# Side-chain edits in a minibinder against phage T3 gene 4.5 protein

The target is the gene 4.5 protein of Enterobacteria phage T3.

Target sequence: MSKSIKHANTIRLPDTADQFARRVHINVRGEKVTMVYRWKDHKSPKAHTQRMTLDDKQVGRLMGALTMAADNVVGDNRERLVEFGAGMQEIIEK

Starting binder sequence: NNLRAVYLRIRNFLRRVGKVSVEVIEEAIEASEDKKEVKALKKKLKLTKKVWKAFLDALKKAYEAMKAAQ

Predicted starting complex, target first:
């Protein structure tokens, strides 16, 4: 049985007042999807890590919820539709 | 009841995204005077169309599977 991690997609996020180098990794680990949030603060040399492992139903619900939320805020706005599309297409070009 | 409505809402949004994504590349091709840039954009356009068709096809397959399981 393979234990290798498939190529991850990394979503980099802007800094906040307290969190820097913020990123979300989307990995396939074994038979499940894992979401890993990493960030640094001023006090620690190590990055903080929070990991969520999702089963298929949870992944489906998350994708549905994100898409419906995006539809609510983006609507028919051309520039926002372009940005959403660019984000999705980056997954394939990486 | 709700399964179809959720599917259509998601599908329609993704169709709008795909349409705009293609249009932006088509507009960039028409505005470019750089043959090397145009060649790259045409390759990206072909891939973009294929990618969005694949997304929508996968969504439809998932919907049909969920409908059949009801």

None of these binders has been made or assayed, and every structure and effect on binding is a computed prediction.

## 1. K60->L

The first mutant carries K60->L in the binder's second helix, and predicted binding is unchanged from the starting design, which serves as the baseline. Neither settles into a reliable position on the target, so no contacts can be assigned to the lysine or the leucine. The edit is dropped.

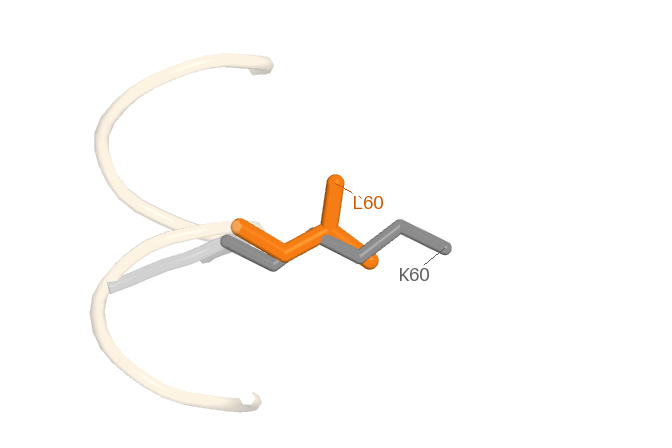
Binder edit K60->L is shown with the old side chain gray and the new one orange; target residues, blue in these close-ups, are here too distant to appear. Dashes in these pictures mark polar contacts in a single prediction; a bond that most other predictions lack is treated as absent in the text.

## 2. F13->H and T48->H

With F13->H in the first helix and T48->H in the second, predicted binding stays as poor as before. Polar imidazole rings replace a hydrophobic ring and a small hydroxyl side chain, but the binder's placement remains uncertain. The baseline stands.

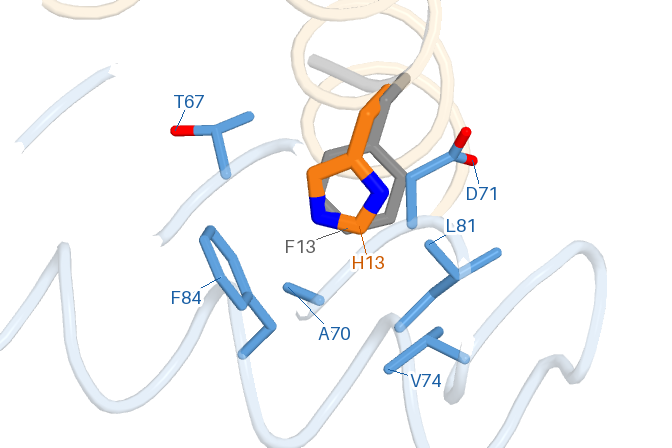
Binder edit F13->H appears among target residues T67, A70, D71, V74, L81 and F84.

## 3. V24->A, V51->I and M66->A

Combining V24->A, V51->I and M66->A brings neither a predicted gain nor a loss. The mutant shortens a nonpolar side chain on each helix and enlarges the one at binder position 51, without producing a well-defined complex. None of the edits is kept.

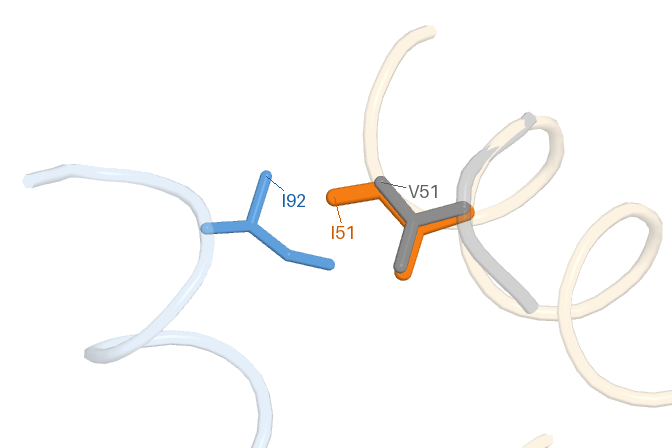
Binder edit V51->I is drawn beside target residue I92.

## 4. V6->Y, V17->Y and W52->S

A mutant bearing V6->Y, V17->Y and W52->S performs as poorly as the baseline in silico. The first helix gains aromatic rings while the second loses its bulky indole, and there is still no dependable interface to interpret. The starting sequence is retained.

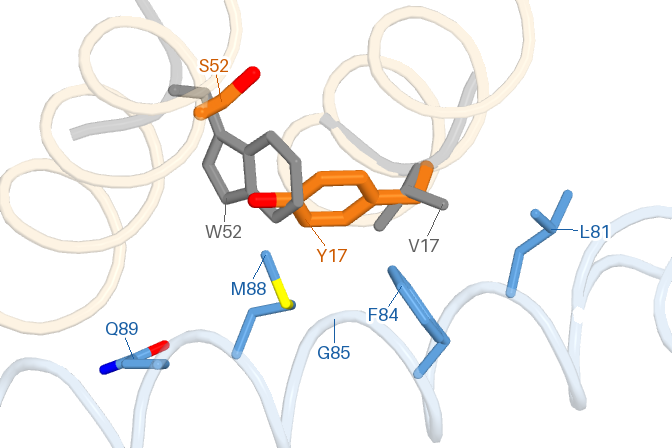
Binder edits V17->Y and W52->S are shown with target residues L81, F84, G85, M88 and Q89.

## 5. T48->H and W52->T

Pairing T48->H with W52->T leaves predicted binding at the same low level. These positions lie about a turn apart on the binder's second helix, so the edits shift bulk along one face. The way the chains meet is still unresolved, and both edits are set aside.

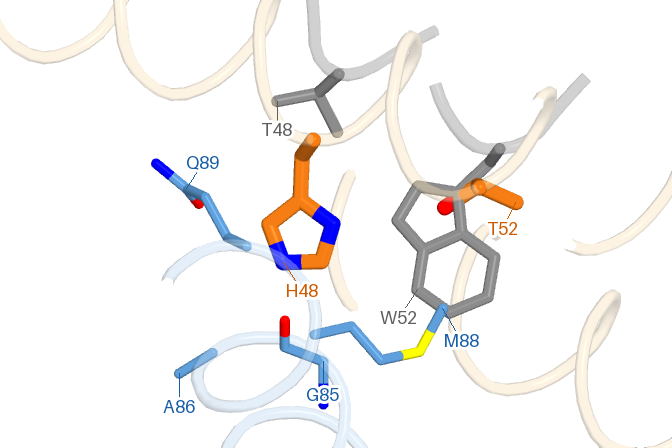
Binder edits T48->H and W52->T appear with target residues G85, A86, M88 and Q89.

## 6. R9->N and S21->Y

The edits R9->N and S21->Y are not expected to alter affinity. Removing a positive charge from the first helix and adding a ring farther along it yields no convincing binding mode. The baseline stays as it is.

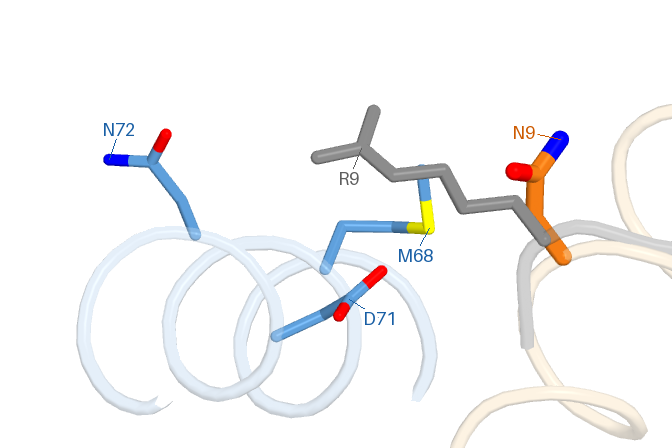
Binder edit R9->N is drawn near target residues M68, D71 and N72.

## 7. V17->Y

On its own, V17->Y makes no difference to predicted binding. As in mutant 4, a tyrosine at this first-helix position leaves the binder without a settled place on the target. Valine is retained.

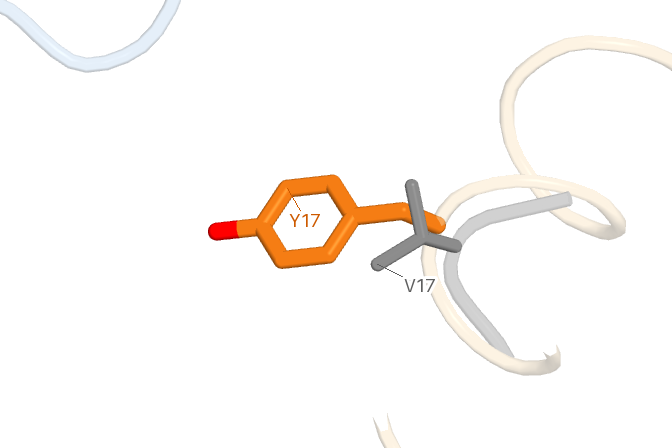
Binder edit V17->Y is shown with the old binder laid onto the new pose and no target residue near enough to draw.

## 8. L14->Y

The single edit L14->Y, in the first helix, is expected to enhance affinity. The leucine version has no reliable placement, whereas this mutant docks against a largely helical surface of the target. Binder Y14 rests against target T67, F84 and M88 and forms a hydrogen bond to T67.

Tyrosine plausibly suits this spot because the surface is mixed: a broad ring can cover the phenylalanine and methionine, while a hydroxyl can pair with the threonine. Since nothing else is altered, the gain belongs to this edit, and the mutant becomes the baseline.

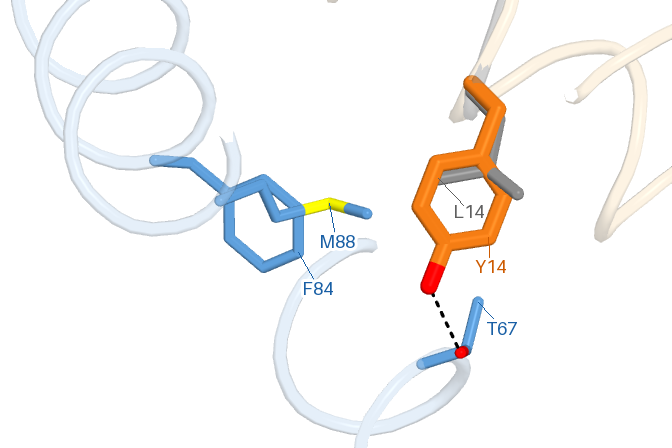
Binder edit L14->Y is shown with target residues T67, F84 and M88.

## 9. F13->I

At the neighbouring position, F13->I reduces predicted binding. In the baseline, binder F13 lies against target A70, D71, V74, L81 and F84, a mostly hydrophobic patch. With isoleucine, the complex is no longer well defined.

Hydrophobicity alone thus seems insufficient, perhaps because a shorter, branched side chain cannot span the patch as a flat ring does. The binder keeps F13.

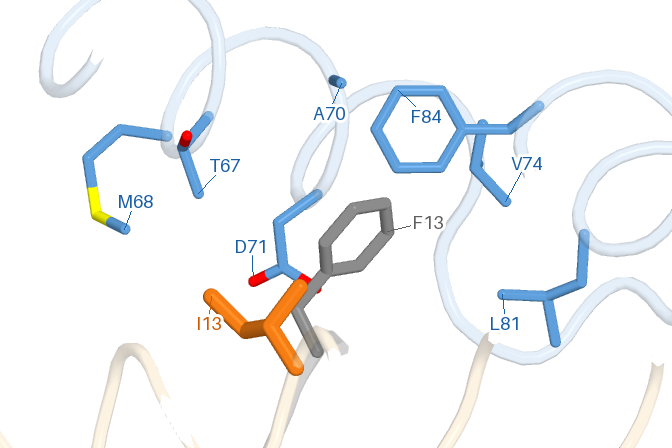
Binder edit F13->I appears among target residues T67, M68, A70, D71, V74, L81 and F84.

## 10. I25->V and D34->S

Predicted binding is essentially unchanged by I25->V in the first helix together with D34->S in the loop. Neither position touches the target consistently, before or after. Elsewhere, binder V24 comes to rest on target V82, while binder T48 loses its hydrogen bond to target Q89. These shifts may offset each other, and the mutant is not adopted.

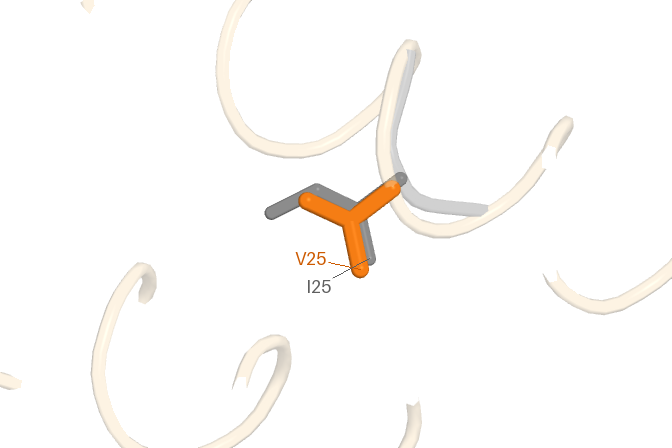
Binder edit I25->V is shown with no target residue close enough to be drawn.

## 11. V6->G and A54->D

A slight predicted gain follows V6->G and A54->D. In the first helix, glycine gives up the contact that binder V6 makes with target M68. Position 54, in the second helix, has no lasting contact as either alanine or aspartate, but binder T48 now also packs against target Q89.

The valine's contact appears dispensable, although the contacts do not clearly explain the gain and neither edit can be credited separately. Both enter the baseline.

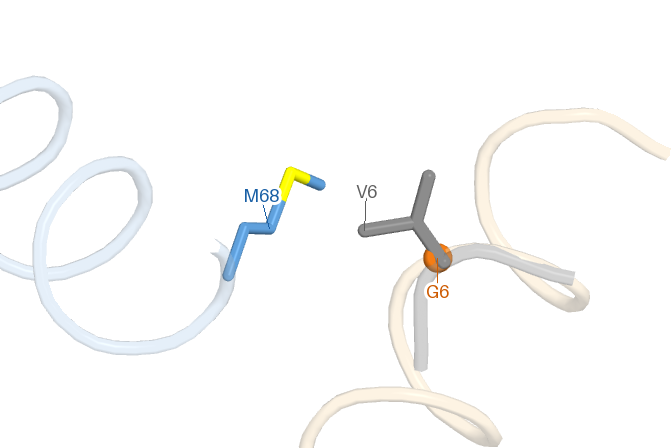
Binder edit V6->G is drawn beside target residue M68.

## 12. S21->V and V51->I

With S21->V and V51->I, the modelled interface improves slightly. Binder S21 only grazes target G85, whereas valine sits against it. On the second helix, binder V51 contacts target I92, and isoleucine holds that contact while reaching E93 as well.

A glycine leaves a shallow hollow on a helix, which a compact nonpolar group may fill, and isoleucine offers a little more reach than valine. Either edit or both could be responsible. V51->I brings no benefit in mutant 3, but there it has no established interface to extend. Both edits are carried forward.

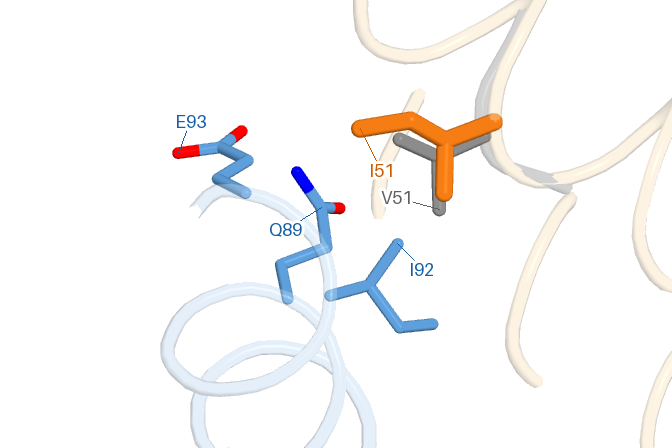
Binder edit V51->I appears with target residues Q89, I92 and E93.

## 13. A5->R and R9->K

The mutant with A5->R and R9->K roughly matches the baseline in silico. Binder position 5, early in the first helix, makes no persistent contact in either form. Binder R9 lies along target M68, forms a salt bridge with D71 and hydrogen-bonds to N72, while lysine merely brushes D71.

Lysine preserves the charge but lacks the broad guanidinium group that can serve several partners. The contacts do not explain why this costs so little; these interactions may be of modest value, or the added arginine may compensate. Neither edit is kept.

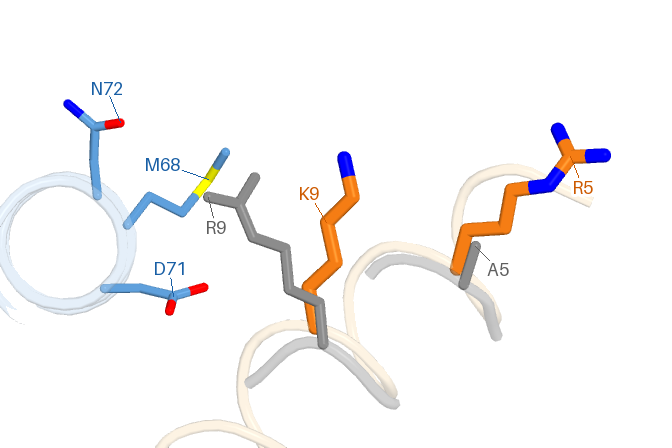
Binder edits R9->K and A5->R are shown with target residues M68, D71 and N72.

## 14. Y14->F, V21->K and M66->A

Together, Y14->F, V21->K and M66->A are expected to reduce affinity. Binder F14 still covers target T67, F84 and M88, but it lacks the hydroxyl, and the hydrogen bond to T67 disappears. Binder K21 retains the contact with target G85 and adds V82, while position 66 has no regular partner either way. Binder T48 also loses its hydrogen bond to target Q89.

The missing hydrogen bonds are a reasonable explanation, and a charge beside a nonpolar patch may add a penalty, but these effects cannot be separated. The baseline is retained.

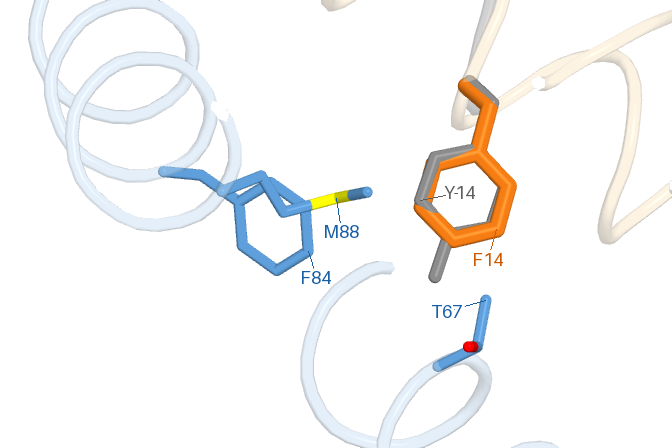
Binder edit Y14->F is drawn with target residues T67, F84 and M88.

## 15. G18->A, I25->V and A58->D

Predicted binding is improved by G18->A, I25->V and A58->D. None of these binder positions engages the target steadily, before or after, and the new contact arises elsewhere, between binder I51 and target Q89.

The effect is therefore probably indirect. Alanine favors a helix more than glycine does, so G18->A might steady the first helix, but no mutant isolates it. I25->V also occurs in mutant 10, without net benefit. All three edits join the baseline.

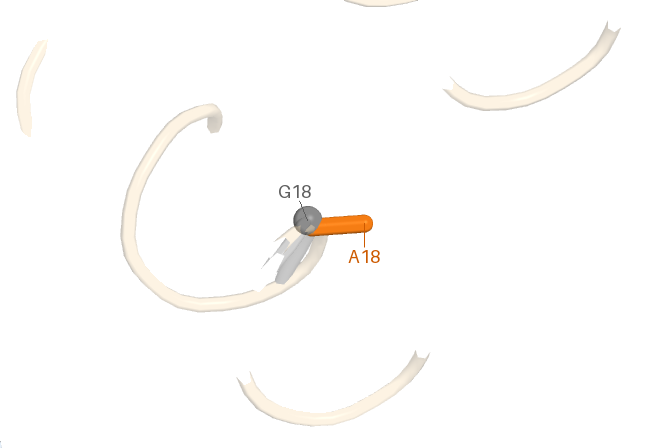
Binder edit G18->A is shown with no target residue within drawing distance.

## 16. R16->Y and I51->Y

A large predicted loss accompanies R16->Y and I51->Y. In the baseline, binder R16 forms salt bridges with target D71 and D76, hydrogen-bonds to the backbone of G75 and leans on L81. Binder I51 fits against target Q89, I92 and E93. With tyrosine at both positions, the binder can no longer be placed with confidence.

Tyrosine cannot supply the positive charge that complements the aspartates, and its ring may be too bulky at position 51. Either could account for the loss, and both edits are discarded.

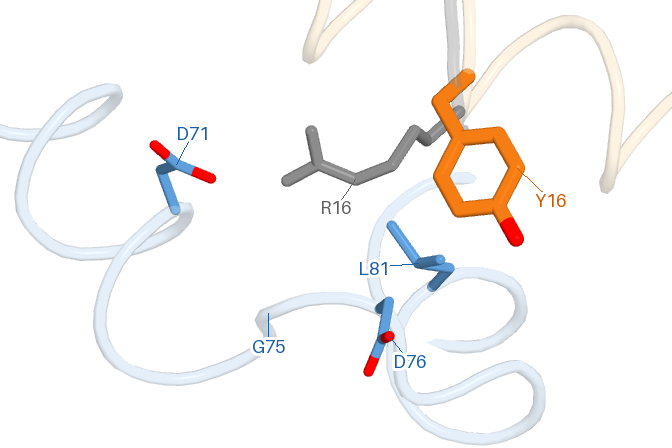
Binder edit R16->Y appears with target residues D71, G75, D76 and L81.

## 17. F13->I and R16->H

When F13->I is combined with R16->H, the modelled interface deteriorates sharply. The baseline sets binder F13 on the patch around target V74, L81 and F84, with binder R16 bridging target D71 and D76. The mutant has no dependable docking arrangement.

Histidine is shorter than arginine and mostly uncharged at neutral pH, so it is unlikely to replace those salt bridges. The loss exceeds that of F13->I alone, which suggests a role for R16, although the baselines differ. Neither edit is kept.

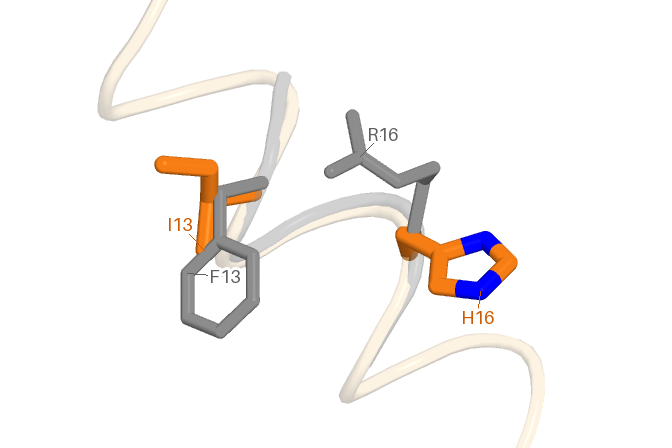
Binder edits F13->I and R16->H are shown with the old binder laid onto the new pose and no target residue close enough to draw.

## The final design

The best design overall is mutant 15, which far outperforms the start in silico, though its interface is predicted with only moderate confidence. It carries V6->G, L14->Y, G18->A, S21->V, I25->V, V51->I, A54->D and A58->D.

Final binder sequence: NNLRAGYLRIRNFYRRVAKVVVEVVEEAIEASEDKKEVKALKKKLKLTKKIWKDFLDDLKKAYEAMKAAQ

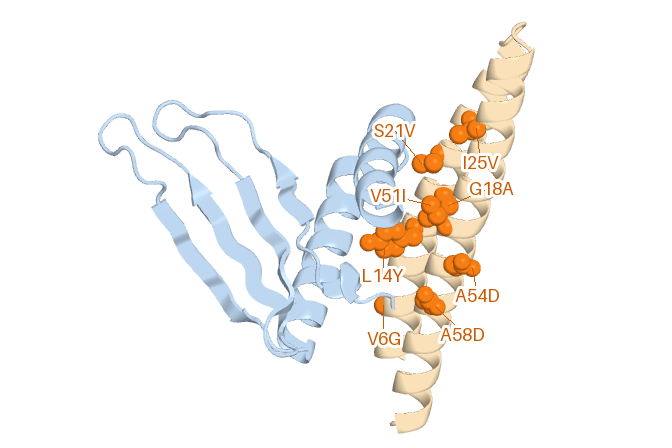
The whole final complex is shown with the target pale blue, the binder pale orange and the side chains that differ from the start as orange spheres.

## What this target wants from a binder

The predictions favor neighbouring aromatic residues on the binder's first helix: phenylalanine at 13 for the patch around target V74, L81 and F84, and tyrosine at 14 to cover target F84 and M88 while hydrogen-bonding to T67. A long, positive side chain appears to suit position 16, where arginine reaches target D71 and D76. Modest nonpolar side chains, valine at 21 against target G85 and isoleucine at 51 against target I92, are slightly favored as a pair.

Around this core, binder I10, V17, V20 and V24 add nonpolar contacts, and binder E27 pairs with target R78. From the second helix, L47, T48, W52 and F55 meet the target between G85 and E93, with T48 and W52 hydrogen-bonding to target Q89. The individual value of these contacts is not established, and binder R9 looks replaceable despite its polar bonds.

The predictions argue against isoleucine at binder position 13. They also disfavor combinations that remove the charge at 16, strip the hydroxyl from 14, or place lysine at 21 or tyrosine at 51, although none of those edits is examined alone.